Designing a nanobody against a stress responsive A/B barrel protein

An aspartate juts from a helix of the target, a negative charge right beside exposed leucines, so a binder must meet polar and oily surfaces side by side. The target is a stress responsive A/B barrel domain containing protein from Nitzschia inconspicua, and the binder is a nanobody.

Target sequence: MHVKHIVMFTIQDDAPEEKVEAMKQGLLSLPKLVDGFIGFELGVDLKLAAGQDHPAGKNRSIVWTAWFASVPDYERYNESKEHIALVNDLIKPIIVPGSRAAIQYECH

Starting nanobody: QVQLQESGGGLVQAGGSLRLSCAVSGITSGIYMLYWYRQAPGKQRELVAIILFSGTALYADSAKGRFTISRDNTKNTVYLQMDNLKPEDTAVYYCNAFYGDSQYWGQGTQVTVSS

Co-folded model of the target and the binder:
Amino acid sequence: MHVKHIVMFTIQDDAPEEKVEAMKQGLLSLPKLVDGFIGFELGVDLKLAAGQDHPAGKNRSIVWTAWFASVPDYERYNESKEHIALVNDLIKPIIVPGSRAAIQYECH
Amino acid sequence: QVQLQESGGGLVQAGGSLRLSCAVSGITSGIYMLYWYRQAPGKQRELVAIILFSGTALYADSAKGRFTISRDNTKNTVYLQMDNLKPEDTAVYYCNAFYGDSQYWGQGTQVTVSS
Repeated sequence: MHVKHIVMFTIQDDAPEEKVEAMKQGLLSLPKLVDGFIGFELGVDLKLAAGQDHPAGKNRSIVWTAWFASVPDYERYNESKEHIALVNDLIKPIIVPGSRAAIQYECH
Repeated sequence: QVQLQESGGGLVQAGGSLRLSCAVSGITSGIYMLYWYRQAPGKQRELVAIILFSGTALYADSAKGRFTISRDNTKNTVYLQMDNLKPEDTAVYYCNAFYGDSQYWGQGTQVTVSS
């Protein structure tokens, strides 16, 4: 049994490319800084023509997914200073306010 | 063109200290993230420490409590202060920076810790 954490957010249209890339590299560094990851994935929206648009314009542009063996492992990651620092320094400054959406669920 | 130059490596006895420097040149704006990695013989390169543009320092478990990363923005230089060195710290240490849309690596500096 694993605990999966999925979070999506929207990058501001005017965010500088170097800041967006730094945010991606920061997320990809978390498994090297915080113990307990089973797996992880970073994805960027393909903006496909066949994709569905949210009627209120709430489509997200990026997704971070991480797997842990247990709820306590996820909580240790979530509360780690490394995670908090990356959120505050790399993520919050370049995302659309209020665009973060997240779920944690048990998977097999 | 962007270049990274490490210095400060050498031979030191266990329990000793070294300070590594990474000078960054060829840039016109600040760098968001700077990294120290190390690679011991026969092992994969591993992350040691990160310093963010804010000055926030993050460390891998192997470095916590013994190593300190810092930066001097006026000289575009990043430092790694390594204290209480152990033979297990023997490795080539590399700095790495992301600038623009690319990553840049230094050529590395050898750190050897004798017992």

Residues are numbered sequentially along each chain, not by an antibody scheme. All structures and outcomes here are computed, and none has been checked by experiment. Each mutant is made from and compared with the baseline, the best design so far.

The first mutant changes the binder's CDR2 loop: L to Q at position 52 and T to S at position 56. L52 rests against target L86 and D89, the aspartate, while T56 hydrogen bonds to D89. Predicted affinity decreases sharply, and no reliable bound structure emerges. Both mutations reduce nonpolar surface, a plausible cause, but their effects cannot be separated.

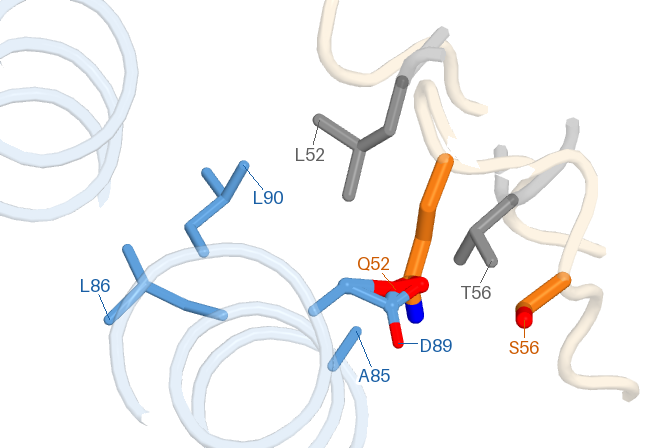
L to Q at position 52 and T to S at position 56 near target L86 and D89, with old side chains gray, new ones orange and target residues blue. Dashes in these pictures mark polar contacts in a single prediction; the text counts only contacts that most of the models share.

Next come F to D at position 53 and Y to F at position 59, both in CDR2. F53 lies against target D89, and Y59 only grazes target L33 and E82. Predicted affinity hardly moves, so neither is kept. D53 forms a salt bridge with target K19, while in CDR1 binder I31 gains contacts and Y32 loses some. The gains and losses may cancel.

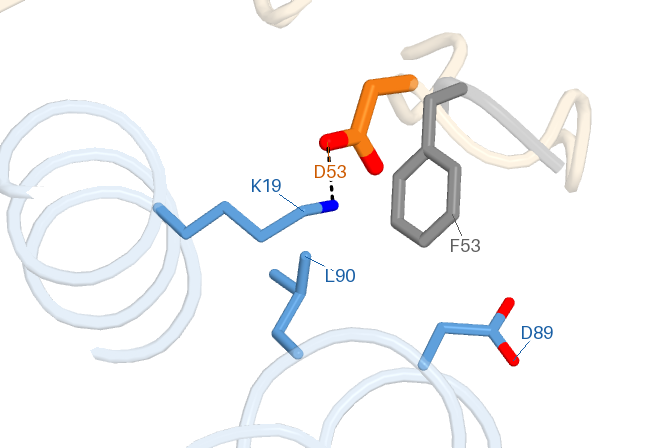
F to D at position 53, with target K19, D89 and L90.

Another CDR2 pair is I to F at position 50 and S to H at position 54. I50 brushes target S29 and L33, and S54 hydrogen bonds to target D89. The result is a large decrease in predicted affinity. The nanobody cannot be placed with confidence, so crowding by either ring, or a lost hydrogen bond, remains a guess.

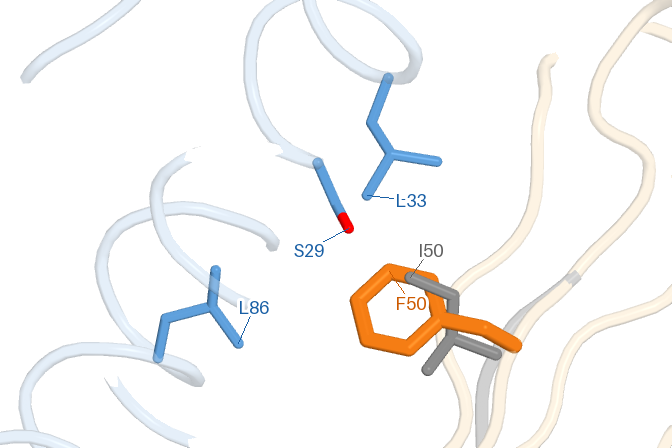
I to F at position 50, with target S29, L33 and L86.

In CDR3, a mutant combines D to T at position 101 with S to T at position 102. D101 sits near the like charge of target E17, while S102 has no lasting contact. Predicted affinity increases, and this becomes the baseline. T101 settles against target E17 and E21, and T102 still has no steady partner. Relief of charge repulsion is the likely reason, though neither mutation is tested alone.

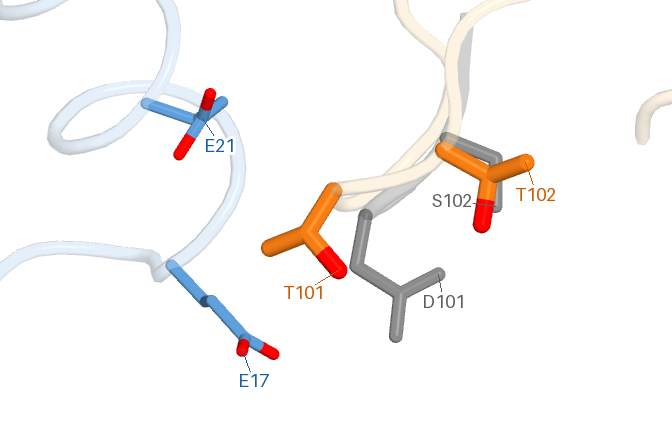
D to T at position 101 and S to T at position 102, with target E17 and E21.

The threonine touching those two glutamates now changes, T to K at position 101. Predicted affinity holds level, and threonine stays. The lysine touches target E17 without forming a salt bridge, which suggests that a positive charge adds little once the negative one is gone.

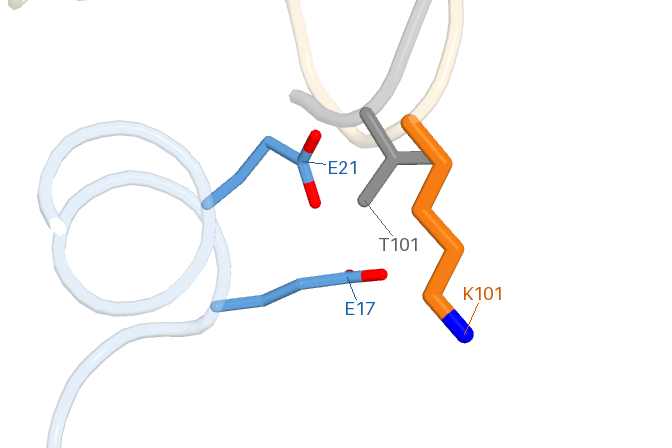
T to K at position 101, with target E17 and E21.

Also in CDR3, F to D at position 98 replaces a ring lying on target Q25. Predicted affinity decreases greatly. D98 still reaches Q25, but the CDR1 contacts rearrange, with binder Y32 leaving target E18, K19 and A22. A new negative charge near target E21 may be responsible.

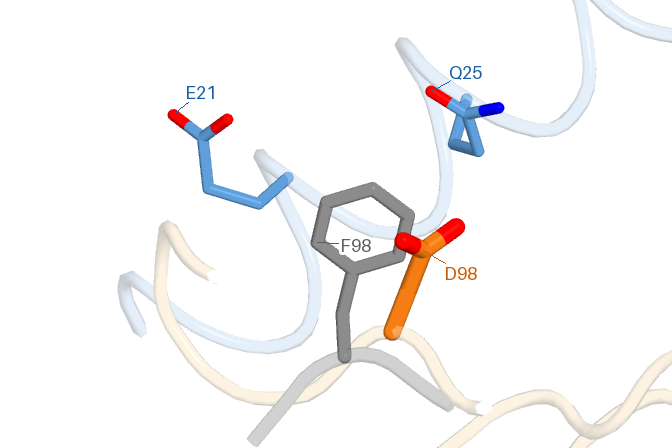
F to D at position 98, with target E21 and Q25.

In CDR1, M to L at position 33 alters a side chain that meets target A22 and Q25. There is no real change in predicted affinity, and methionine remains. Leucine keeps both contacts and adds target L90, so either hydrophobic residue seems to serve.

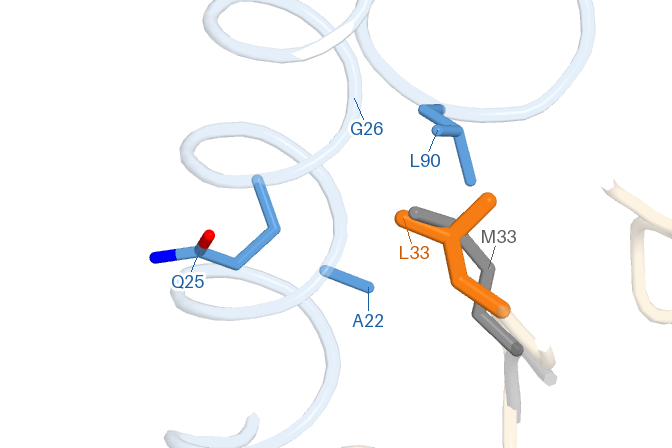
M to L at position 33, with target A22, Q25 and L90.

The next mutant pairs F to W at position 53 with Q to H at position 103, in CDR3. In this baseline F53 only skims target D89, and Q103 has no consistent contact. Predicted affinity increases, and both mutations are carried forward. W53 spreads over target K19, A22 and L90, while H103 leans on target Q25 and hydrogen bonds to it. The broader ring, the new bond or both could account for the gain.

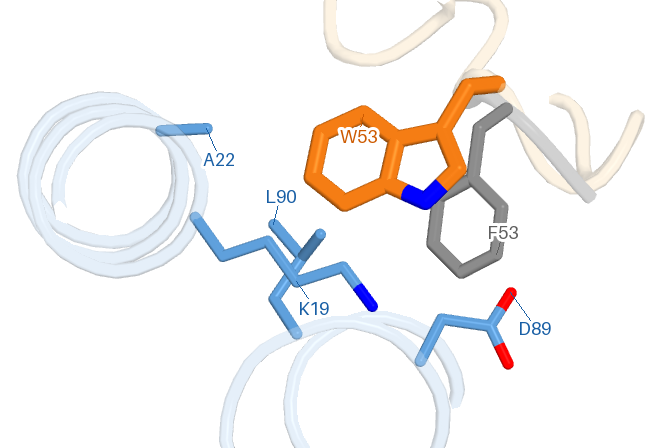
F to W at position 53, with target K19, A22, D89 and L90.

Back in CDR2, L to D at position 52 accompanies T to V at position 56. L52 now contacts target D89 and L90, and T56 still hydrogen bonds to D89. A steep decrease in predicted affinity follows, with no dependable model of the complex. Either mutation could hurt, since aspartate brings a like charge toward D89 and valine has no hydroxyl to offer it.

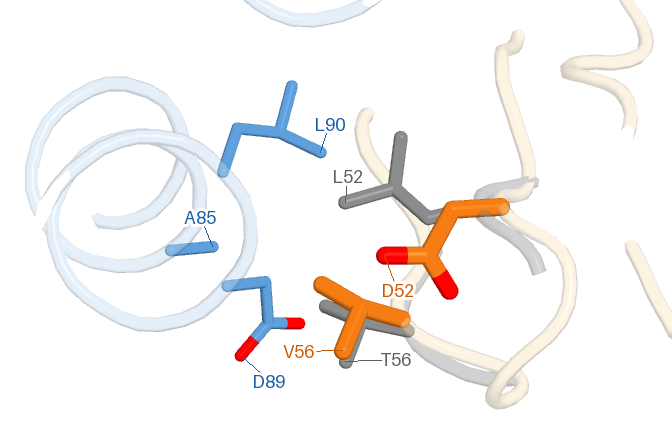
L to D at position 52 and T to V at position 56, overlaid on the baseline pose near target D89 and L90.

The mutation I to F at position 50 returns, now with H to K at position 103. I50 touches target L33, and H103 hydrogen bonds to target Q25. Predicted affinity decreases by a wide margin. F50 presses on target S29, L33 and L86, while K103 nearly loses Q25. Both mutants containing F50 fare badly, hinting that the rigid ring fits poorly, though the lost bond may also matter.

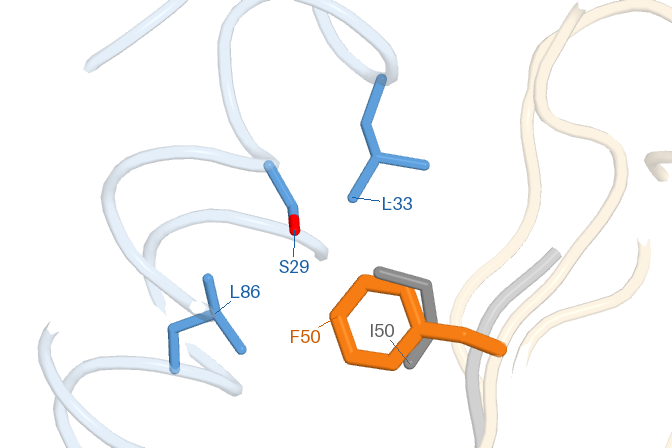
I to F at position 50, beside target S29, L33 and L86.

A single mutation, L to E at position 52, replaces the leucine lying against target D89 and L90. Predicted affinity decreases severely, and the binding mode becomes uncertain. This isolates position 52. Together with the glutamine and aspartate mutants, it suggests that the spot needs a nonpolar side chain despite the nearby charge.

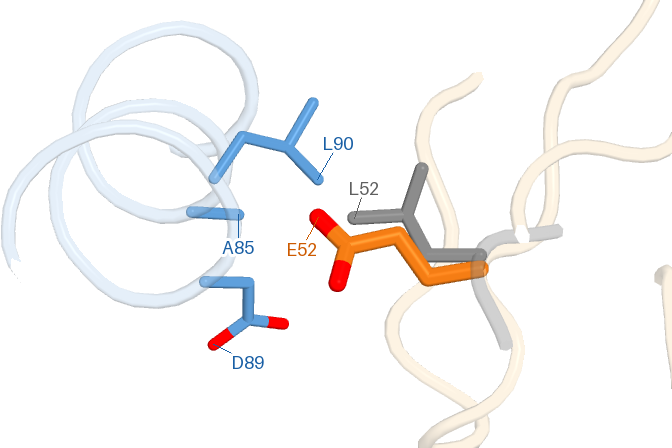
L to E at position 52, overlaid on the baseline pose near target A85, D89 and L90.

With I to M at position 50, the isoleucine on target L33 changes alone. Predicted affinity increases, giving a new baseline. M50 reaches both S29 and L33 of the target, and binder framework residue Y37 gains a hydrogen bond to target K32. A flexible, unbranched chain probably fills this space better than isoleucine or a stiff phenyl ring.

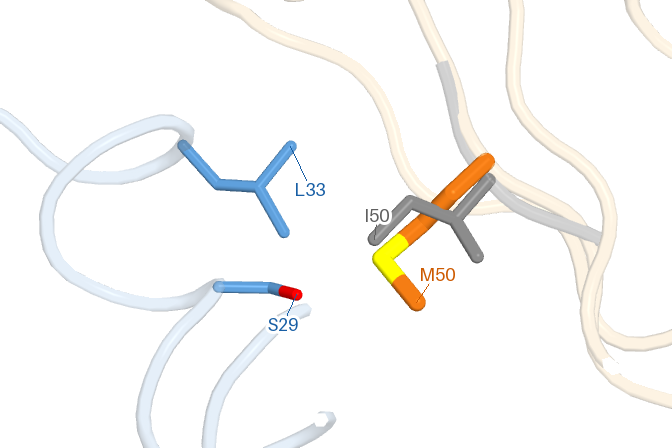
I to M at position 50, with target S29 and L33.

Farther along CDR2, L to P at position 58 replaces a leucine spanning target L33 and E82. The decrease in predicted affinity is large. Proline keeps only E82, and CDR1 loses contacts with target E18 and Q25. It likely uncovers target L33 and may also distort the binder's backbone.

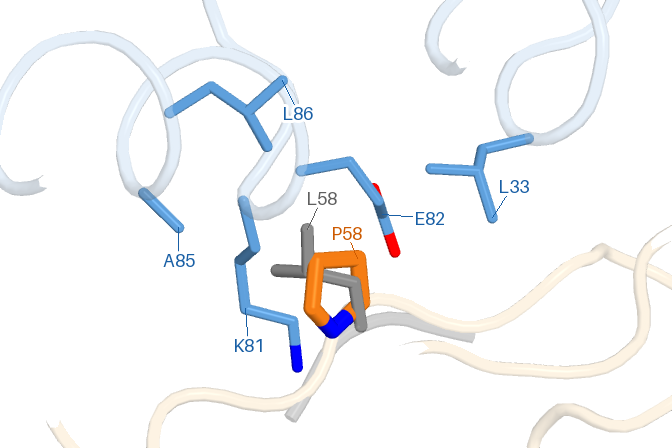
L to P at position 58, with target L33, E82 and L86.

Another mutant joins L to H at position 58 with Y to L at position 59. L58 sits on target L33 and E82, which Y59 touches only lightly. Predicted affinity decreases heavily, and no trustworthy complex is found. Losing the leucine at 58 would fit the proline result, but position 59 may contribute.

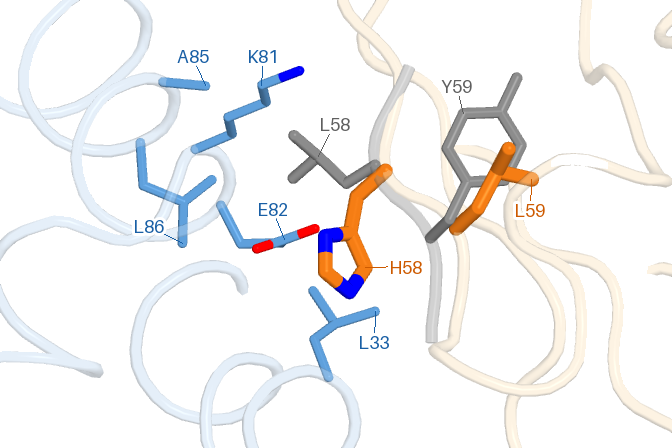
L to H at position 58 and Y to L at position 59, overlaid on the baseline pose near target L33 and E82.

The mutation M to L at position 33 is tried on the current baseline, where M33 still meets target A22 and Q25. Predicted affinity is essentially unchanged, so methionine stays. Leucine makes the same contacts and again seems interchangeable with it.

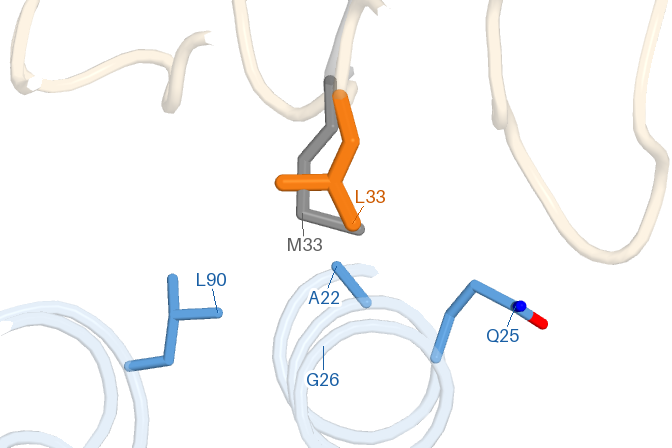
M to L at position 33, beside target A22, Q25 and G26.

Now Y to H at position 59 is combined with F to N at position 98. Y59 grazes target L33 and E82, while F98 covers target E21, A22 and Q25. Predicted affinity stays about the same, and the baseline stands. N98 keeps only Q25. Binder D61 gains hydrogen bonds to the target backbone at L33 and D35, while binder Y35 and S54 lose theirs to target S29 and D89. These shifts may balance, and the tolerance of asparagine suggests that aspartate's problem at 98 is its charge.

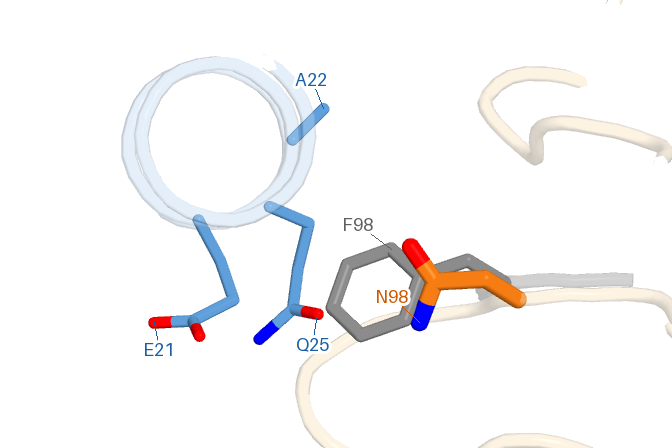
F to N at position 98, with target E21, A22 and Q25.

The best design overall carries I to M at position 50, F to W at position 53, D to T at position 101, S to T at position 102 and Q to H at position 103. Its predicted affinity is far above that of the starting nanobody, and its interface is modelled with confidence.

Final nanobody: QVQLQESGGGLVQAGGSLRLSCAVSGITSGIYMLYWYRQAPGKQRELVAMILWSGTALYADSAKGRFTISRDNTKNTVYLQMDNLKPEDTAVYYCNAFYGTTHYWGQGTQVTVSS

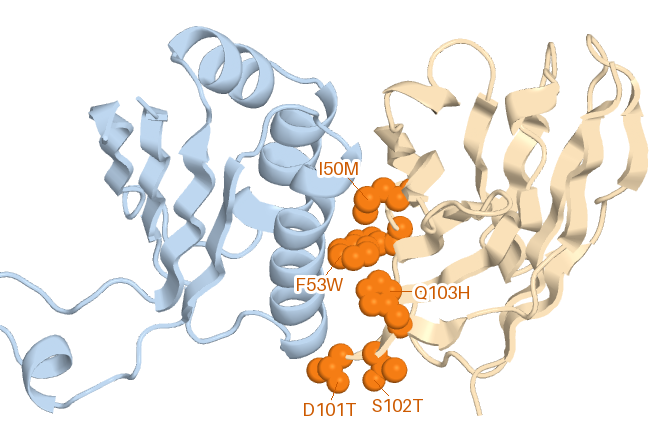
The whole final complex, with the target pale blue, the binder pale orange and side chains that differ from the start as orange spheres.

Against this target, the predictions favor hydrophobic packing edged with neutral hydrogen bonding groups. Binder M50 and L58 cover target L33, binder L52 and W53 cover target L90, and the hydroxyls of binder S54 and T56 engage target D89. Around target Q25, the favored binder has methionine or leucine at 33, an uncharged residue at 98 and histidine at 103, though the benefits of H103 and W53 are seen only together. The predictions argue against acidic side chains at binder positions 52, 98 and probably 101, all near target carboxylates. They also disfavor proline at 58 and, less certainly, an aromatic ring at 50.